Researcher: The target is a C-type cytochrome from Alphaproteobacteria, possibly one domain of a longer protein.
Target sequence: MQKVILCVMAGLLGACDGSQSDNERTVLLPPTPAQIAFAEDAMPTNENLSEKYDRSCRACHSLVDAAAPLTGHSAAWKIRLDARDWEGLLASTRNGFNAMPINGYCNDCSDDDLNGLIEFMSGETKP
The binder is an antibody Fv, and its starting sequence runs VH first, then VL.
Starting antibody: VH: DVQLKQSGPGLVQPSQSLSITCTVSGFSLSTSVIHWVRQSPGKGLEWLGVITLFGNTVYNAAFISRLTISKDNSKSQVFFKMNSLQANDTGIYYCGRPYWEEAIRYWGQGTSVTVSS VL: DIQMTQTTSSLSASLGDRVTISCRASQDVGVFLNWYQQKPDGTVKLLIYYTSYLQSGVPSRFSGSGSGTDYSLTISNLEQEDIATYFCQQSWSTTWTFGGGTKLEIK

Predicted complex (target, then binder):
């Protein structure tokens, strides 16, 4: 997890948590308390995506029990990506799926916007 | 301390309506999703529908013509109403809550319903 | 709708036995397969989600496996408290469907 970012200013522990990208993939399936807290507060850094996320996807994907994959819970997003691939996730967003409404409530999102939001929430990169 | 506590009548006459209240505690109804499932002797467990955190519903097509699920977030209550009950609607009715997973993690205690003449 | 079939409706076994309960889906449901335990008093609890992951508090003698259309729940070292009816359920589609259940009894 984010051990190095725990802001060890002076006297830091340089190797305290293994922040390498390949080694940072979570093996735990349930979301941890840290992942739940991350989802509640996390926002895209891109200003356009941040505005769109806040008024749409965030309503469900920031909440652990909204029956939606939690932002930053990579295991849950990977399960869906393995099952339906990137194009399937985009189509589900456009058309609605289960409790997720058409366009994920972002009716003015372009495909590039939706791809960026899925990248933010999943931690994955569009193929 | 997540609990889903169900109330409602146990005996219903044919053609009448069934009403069940699922009262929840230990979580906020305004941020969660509630499913309904029944169990009948002839068909085992059947998923009936779901109400979302926004109050939108998705119903099993077999029940959509006679089923209404609604809620009152301020009372922490979900309301289940099914019309035109017949004998084959006899069974146990459950409300249930997922958490992060696509499954019903928390179950109400069930409401036993008998439809008899 | 996706039909879930548990062809064995009732099963008897002895304490300590290894028991396998089968579930077949009418189409590929991937990992989106769950198992529930219903005790004789009507209490229902989630045992396994996403085919093979144990829910918190479930004894390690329970395990799940499968892929495509064929899935199974295994109970190793059967105990008295395992008297229950076991249901599989798919969450691949919007309309969730359950198997018919397998009632497990101890001889």
């Amino acid at each position: 997890m984010q051990k190095v970012i725990l802001c060890v200013m002076a006297g830091l522990l340089g190797a305290c948590d293994g922040s390498q990208s390949d080694n940072e993939r979570t093996v735990l399936l349930p979301p941890t308390p840290a992942q739940i807290a991350f989802a509640e507060d996390a926002m895209p850094t891109n200003e356009n995506l941040s505005e769109k996320y806040d008024r749409s996807c965030r309503a469900c994907h920031s909440l652990v029990d909204a029956a939606a994959p939690l932002t930053g819970h990579s295991a849950a997003w990977k399960i869906r990506l393995d099952a339906r691939d990137w194009e399937g996730l985009l189509a589900s967003t456009r058309n609605g799926f289960n409790a997720m409404p058409i366009n994920g409530y972002c009716n003015d999102c372009s495909d590039d916007d939706l791809n960026g939001l899925i990248e933010f929430m999943s931690g994955e990169t569009k193929p | 301390d997540v609990q889903l506590k169900q109330s409602g009548p146990g005996l219903v006459q044919p053609s009448q309506s069934l009403s069940i209240t699922c009262t929840v505690s230990g979580f906020s109804l305004s941020t969660s999703v509630i499913h309904w499932v029944r169990q009948s002797p002839g068909k085992g467990l059947e998923w009936l529908g779901v109400i979302t955190l926004f109050g939108n519903t998705v119903y099993n097509a077999a029940f959509i013509s006679r089923l209404t699920i609604s809620k009152d977030n301020s009372k922490s209550q979900v309301f289940f109403k099914m019309n035109s009950l017949q004998a084959n609607d006899t069974g146990i009715y459950y409300c249930g809550r997922p958490y992060w997973e696509e499954a019903i993690r928390y179950w109400g205690q069930g409401t036993s319903v008998t439809v008899s003449s | 709708d996706i039909q879930m079939t548990q062809t064995t409706s009732s099963l008897s076994a002895s304490l300590g036995d290894r028991v396998t309960i089968s579930c077949r889906a009418s189409q590929d449901v991937g990992v989106f397969l769950n198992w529930y335990q219903q005790k004789p008093d009507g209490t229902v609890k989630l045992l396994i989600y996403y085919t093979s992951y144990l829910q918190s508090g479930v004894p390690s003698r329970f395990s799940g496996s499968g892929s495509g259309t064929d899935y199974s729940l295994t109970i190793s070292n059967l105990e008295q408290e395992d008297i229950a009816t076991y249901f599989c359920q798919q969450s691949w589609s919007t309309t969730w469907t359950f198997g018919g259940g397998t009632k497990l009894e101890i001889k």
Where does it sit on the target?

Modeller: Residues are numbered sequentially along each chain, not by an antibody scheme. The site combines helical residues, among them the target's Cys60, Asp65, Ile79, Arg80, Ala83 and Arg84, with loop residues such as Leu29, Pro30, Pro31, Asn98, Ala99 and Tyr105. It is largely greasy, with an acid at Asp65 and bases at Arg80 and Arg84. VH answers those charges with two salt bridges, Arg97 to Asp65 and Glu102 to Arg80, while VH Trp100 lies against Leu29, Pro30, Pro31 and His73. VL brings aromatics: Phe32 against Ile79 and Ala83, and Trp92 against Ala83 and Arg84. All of this, structures and binding effects alike, is computed and would need experiments to confirm it.

Researcher: Start with VH F54L. What does the phenylalanine do?

Modeller: Phe54 is in CDR-H2 and packs against the target's Ala59 and Tyr105. The mutant ranks better than the start, so F54L is carried forward. Leu54 keeps the contact with Tyr105 and gives up the one with Ala59. A smaller greasy side chain may simply fit better here, but the contacts show no gain that would explain the result.

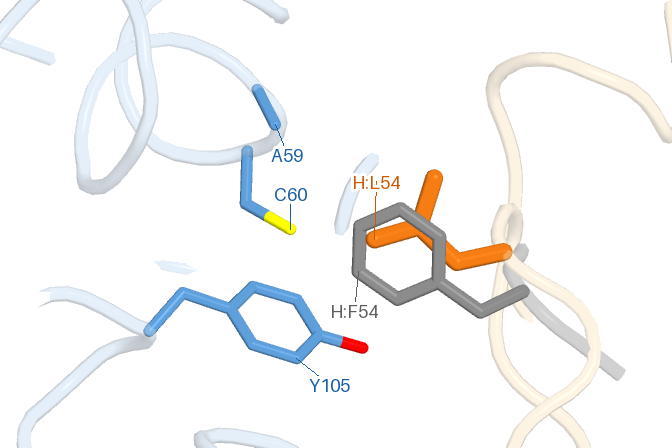
VH F54L, with the old side chain in gray, the new one in orange and the target's Ala59, Cys60 and Tyr105 in blue. Dashes in these pictures mark polar contacts in a single prediction; only those that persist from model to model count as bonds in the text.

Researcher: Next is a double edit in the same loop, VH T52N/N56D. What are those two residues touching?

Modeller: Thr52 packs against the target's Ala99, and Asn56 hydrogen-bonds to Tyr105. With both edits in place, computed binding goes up, and the pair joins the best design so far. Asn52 now hydrogen-bonds to the backbone of Ala99 and to Tyr105, while Asp56 keeps its hydrogen bond to Tyr105 and also packs on it. The likely benefit is better polar pairing around Tyr105, though this mutant cannot divide the credit between the two edits.

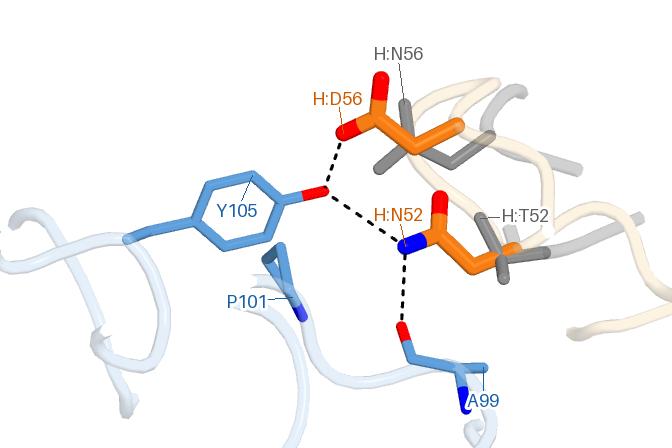
VH T52N/N56D, shown with the target's Ala99, Pro101 and Tyr105.

Researcher: Now VH F27N, in CDR-H1. Is Phe27 part of the interface?

Modeller: Only at its margin, where it grazes the target's Asp65. The edit is predicted to be neutral, and the best design so far stays as it was. Asn27 does form a hydrogen bond to Asp65, but a backbone hydrogen bond between VH Thr31 and Ala66 disappears, as does the packing of VH Ser32 on Asp65. The new bond is probably offset by those losses.

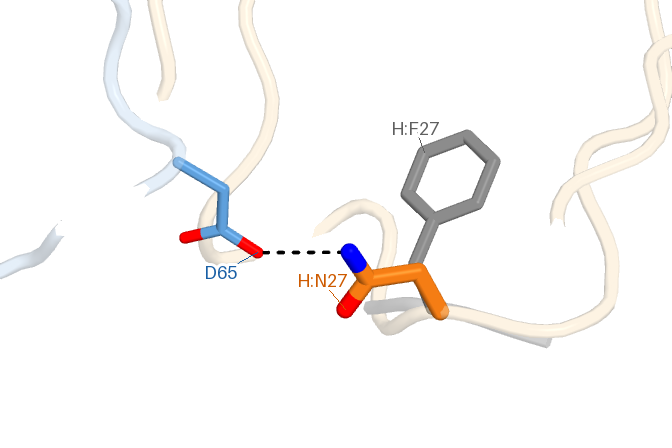
VH F27N, shown with the target's Asp65.

Researcher: Over to VL, with W92Y/T94S in CDR-L3. What do the originals contribute?

Modeller: Trp92 packs on the target's Ala83 and Arg84, and its backbone hydrogen-bonds to Arg84. Thr94 packs on Asn98 and hydrogen-bonds to that residue's backbone. The mutant ranks level with the best design so far and is not carried forward. Tyr92 keeps the backbone bond and the packing on Arg84 but loses Ala83; Ser94 keeps its hydrogen bond but not the packing. Both edits are conservative, one aromatic for another and one hydroxyl for another, which probably explains the small effect.

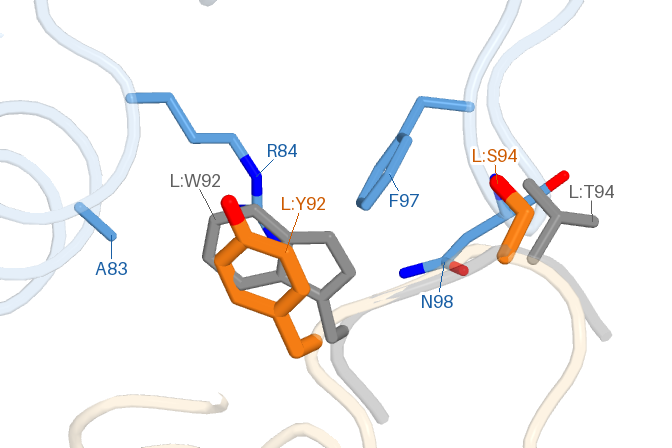
VL W92Y/T94S, shown with the target's Ala83, Arg84, Phe97 and Asn98.

Researcher: Back to VH position 27, this time F27Y. Does keeping the ring matter?

Modeller: Phe27 still only brushes Asp65 in the best design so far. The predicted effect is again neutral, so Phe27 stays. Tyr27 makes no lasting contact with the target. Since a polar residue and a second aromatic both leave the ranking unchanged, this position seems too peripheral to matter much.

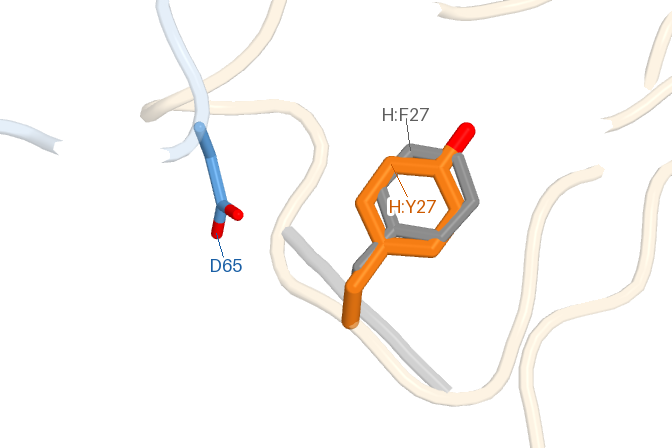
VH F27Y, shown with the target's Asp65.

Researcher: What about VH Y99D, in CDR-H3?

Modeller: Tyr99 is more deeply involved. It packs on the target's Val64 and Asp65, and its backbone hydrogen-bonds with the backbone of Ala67. This edit is predicted to be deleterious, and it is dropped. Asp99 loses all of those contacts and places a negative charge close to the target's own Asp65. Repulsion between the two acids, together with the lost aromatic packing, is the likely cause.

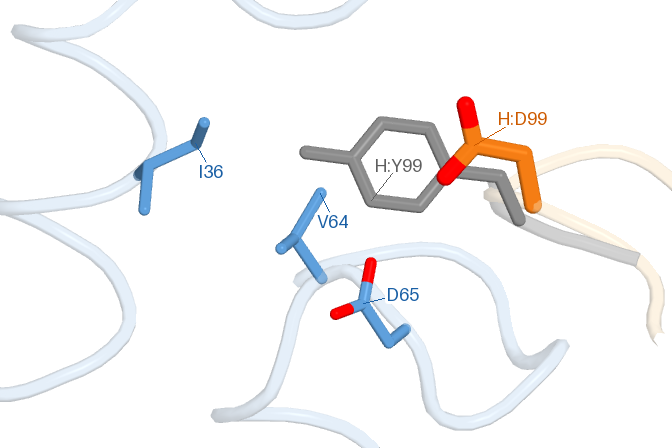
VH Y99D, shown with the target's Ile36, Val64 and Asp65.

Researcher: Then a VL pair, F32L/Y50R. What do these aromatics hold?

Modeller: Phe32, in CDR-L1, packs on the target's Ile79, Arg80 and Ala83. Tyr50, in CDR-L2, packs on Leu29 and Ile79. The mutant is predicted to bind far more weakly, so neither edit is kept. Leu32 has no stable contact with the target, and Arg50 packs on Leu28 but sits near Arg80, which has the same charge. Lost aromatic packing and charge repulsion could both contribute, and this mutant alone cannot separate them.

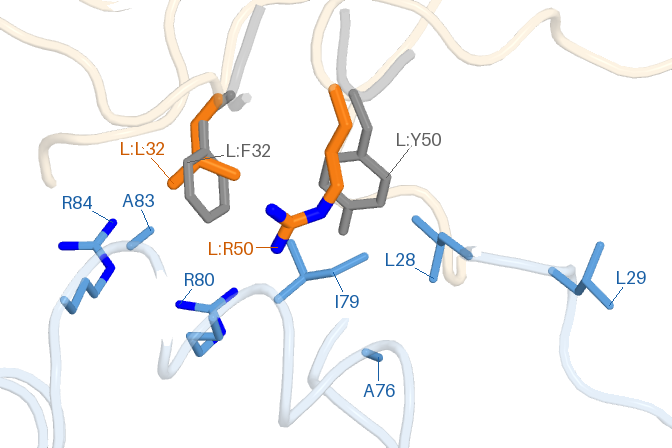
VL F32L/Y50R, shown with the target's Leu28, Leu29, Ala76, Ile79, Arg80, Ala83 and Arg84.

Researcher: VH E101I puts a greasy residue in CDR-H3 where there was an acid. Was Glu101 engaged with the target?

Modeller: No, it has no lasting contact there, unlike its neighbour Glu102, which bridges to Arg80. The predicted effect of the edit is positive, and E101I enters the best design so far. Yet Ile101 does little more than graze the target's Ala67. Nearby, VH Val33 now packs on Ala66, while the backbone bond between VH Thr31 and Ala66 is lost. These contacts don't really account for the improvement.

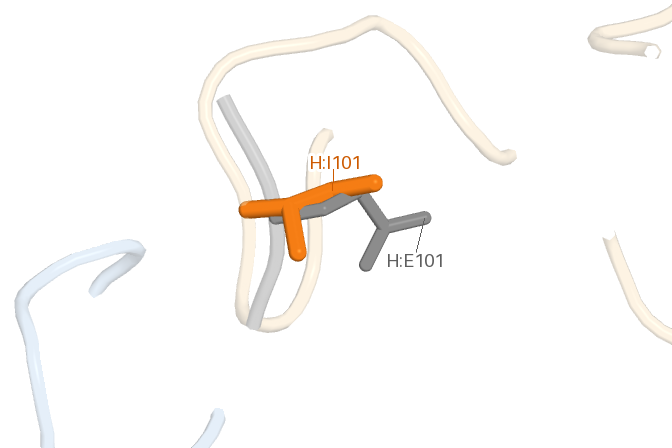
VH E101I, with no target residue close enough to be drawn.

Researcher: Next, VH V58N, at the edge of CDR-H2. What is Val58 near?

Modeller: It lightly touches the target's Asn98. Computed binding is essentially unchanged, and Val58 is retained. Asn58 packs on Asn98 and hydrogen-bonds to its backbone, so the edit adds visible contacts without a predicted gain. One plausible reason is that a polar side chain must give up water to make such a bond, which can cancel the benefit.

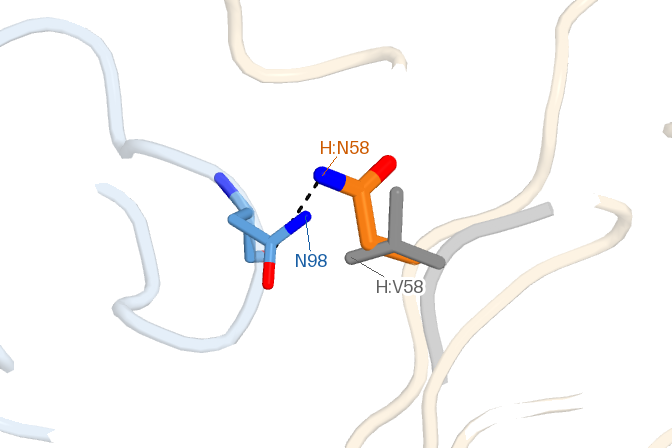
VH V58N, shown with the target's Asn98.

Researcher: VL F32V changes Phe32 without touching Tyr50. What is at stake?

Modeller: In the best design so far, Phe32 packs on the target's Ile79 and Ala83. The mutant ranks far worse and is set aside. Val32 only skims Ala83 and Arg84, and the hydrogen bond from VL Tyr50 to Arg80 is lost too. Valine is smaller and has no ring, so it probably cannot fill the space Phe32 occupies. This also shows that losing Phe32 can be very costly while Tyr50 is still present, although what Y50R did in the earlier pair remains unknown.

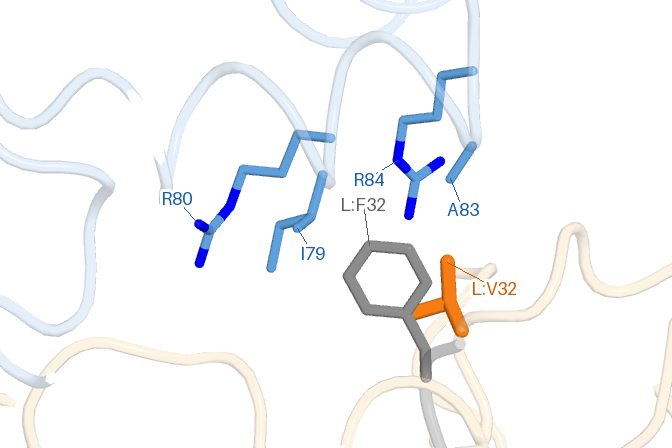
VL F32V, shown with the target's Ile79, Arg80, Ala83 and Arg84.

Researcher: And VL L54T, in CDR-L2?

Modeller: Leu54 has no lasting contact with the target. The edit is predicted to be neutral, and the best design so far is unchanged. Thr54 makes no lasting contact either, which fits a position outside the working interface.

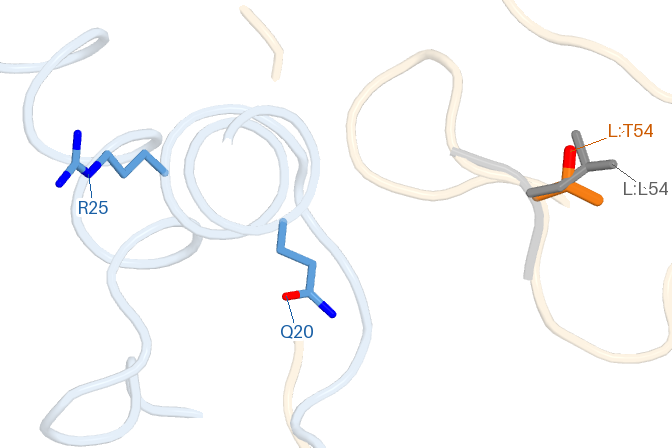
VL L54T, shown with the target's Gln20 and Arg25.

Researcher: VH R97V removes a charge from CDR-H3. What was Arg97 doing?

Modeller: It forms the salt bridge with the target's Asp65. Without it, computed binding goes down, and Arg97 is kept. Val97 finds no steady partner on the target. An uncharged side chain cannot pair with the acid, so the lost salt bridge is the likely reason.

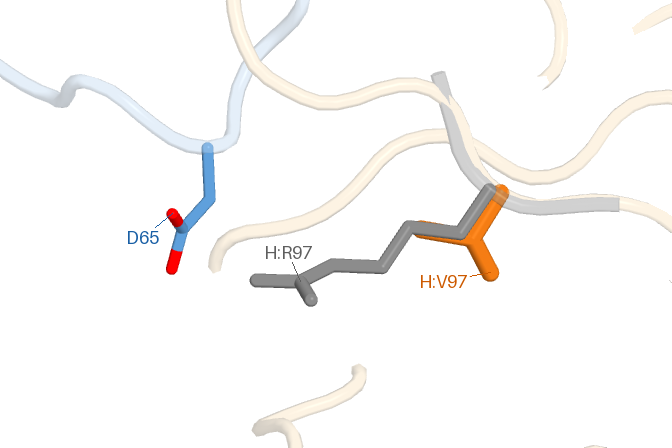
VH R97V, shown with the target's Asp65.

Researcher: VH N52D returns to a position edited earlier. How does Asn52 stand now?

Modeller: It hydrogen-bonds to the backbone of the target's Ala99 and to Tyr105. The edit is predicted to be strongly deleterious, so Asn52 remains. Asp52 is left with only faint contact to those two residues. New hydrogen bonds from VH Ser32 and the backbone of VH Val33 to Asp65 do not make up for it. The two side chains are close in size, so the likely problem is the swap of a neutral amide for a negative charge.

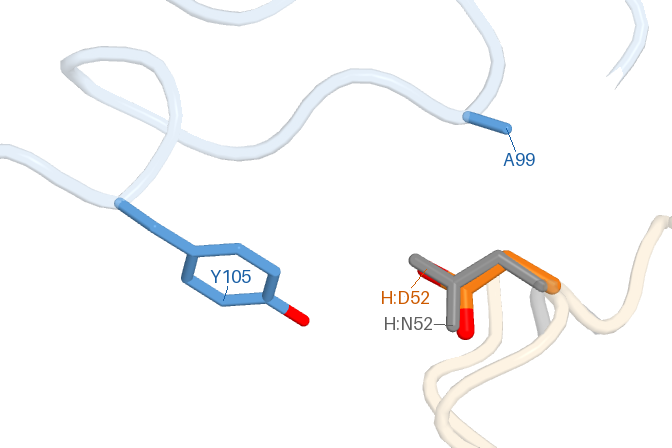
VH N52D, shown with the target's Ala99 and Tyr105.

Researcher: Now one edit in each chain, VH L53G with VL W92I. What do they replace?

Modeller: VH Leu53, in CDR-H2, packs on the target's Cys60 and Ala66. VL Trp92 packs on Ala83 and Arg84 and has its backbone bond to Arg84. Together the edits rank worse, and both are rejected. Gly53 has no side chain to offer and makes no steady contact; Ile92 keeps only the backbone bond. Lost packing on both sides is the likely cause, but the share of each edit is unresolved.

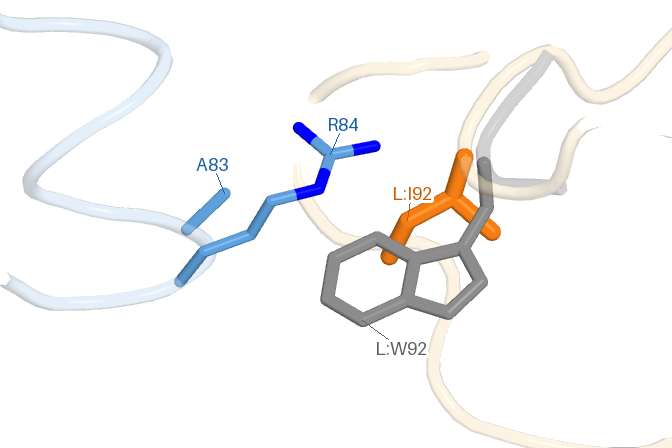
The VL W92I half of the double edit, shown with the target's Ala83 and Arg84.

Researcher: And VL S93R, beside Trp92?

Modeller: Ser93 makes only slight contact with the target's Phe97 and Asn98. The mutant comes out about even, so the serine stays. Arg93 touches the same two residues just as lightly. The larger, charged side chain seems to find no useful partner.

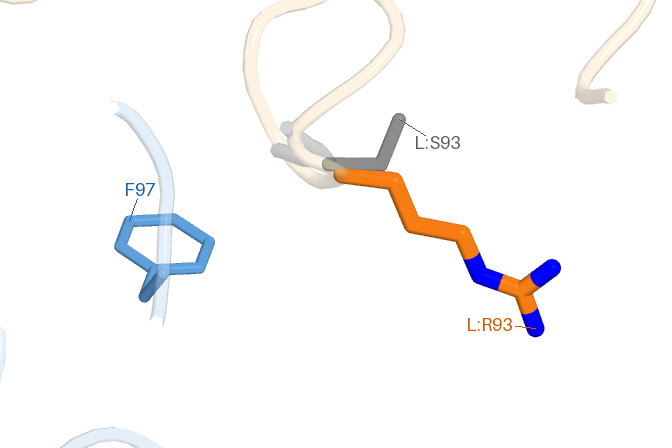
VL S93R, shown with the target's Phe97.

Researcher: Which design is the overall best, then?

Modeller: The one carrying VH F54L, T52N/N56D and E101I, with VL unchanged. It is predicted to bind much more tightly than the start.
Final antibody: VH: DVQLKQSGPGLVQPSQSLSITCTVSGFSLSTSVIHWVRQSPGKGLEWLGVINLLGDTVYNAAFISRLTISKDNSKSQVFFKMNSLQANDTGIYYCGRPYWIEAIRYWGQGTSVTVSS VL: DIQMTQTTSSLSASLGDRVTISCRASQDVGVFLNWYQQKPDGTVKLLIYYTSYLQSGVPSRFSGSGSGTDYSLTISNLEQEDIATYFCQQSWSTTWTFGGGTKLEIK

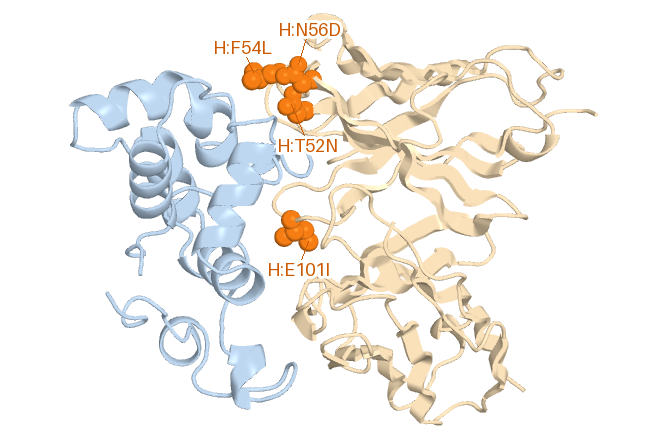
The whole final complex, with the target in pale blue, the binder in pale orange and the side chains that differ from the start as orange spheres.

Researcher: What does this target want from a binder?

Modeller: The predictions favor charge matching first. At VH 97 they favor a base facing the target's Asp65, and at VH 99 an aromatic rather than an acid beside that same residue. VH Glu102 pairs with Arg80 throughout, though it was never varied. At VL 32 they strongly favor phenylalanine against Ile79 and Ala83, since leucine, tested alongside Y50R, and valine, tested alone, both fall far behind.

In CDR-H2, asparagine at VH 52 suits Ala99 and Tyr105, whereas aspartate there is strongly disfavored. Leucine at 54 is preferred to phenylalanine. Aspartate at 56 is favored only as part of a pair. Greasy bulk at VH 53 and a large side chain at VL 92 look useful, but their losses were tested together; tyrosine at VL 92, paired with T94S, is tolerated.

VH 27 and 58 and VL 54 and 93 look permissive, and a new contact at such an edge need not improve the prediction. Avoid acids near Asp65, be wary of bases near Arg80, and don't trade well-packed aromatics for small side chains. The gain from isoleucine at VH 101 is worth keeping, but its cause is still open.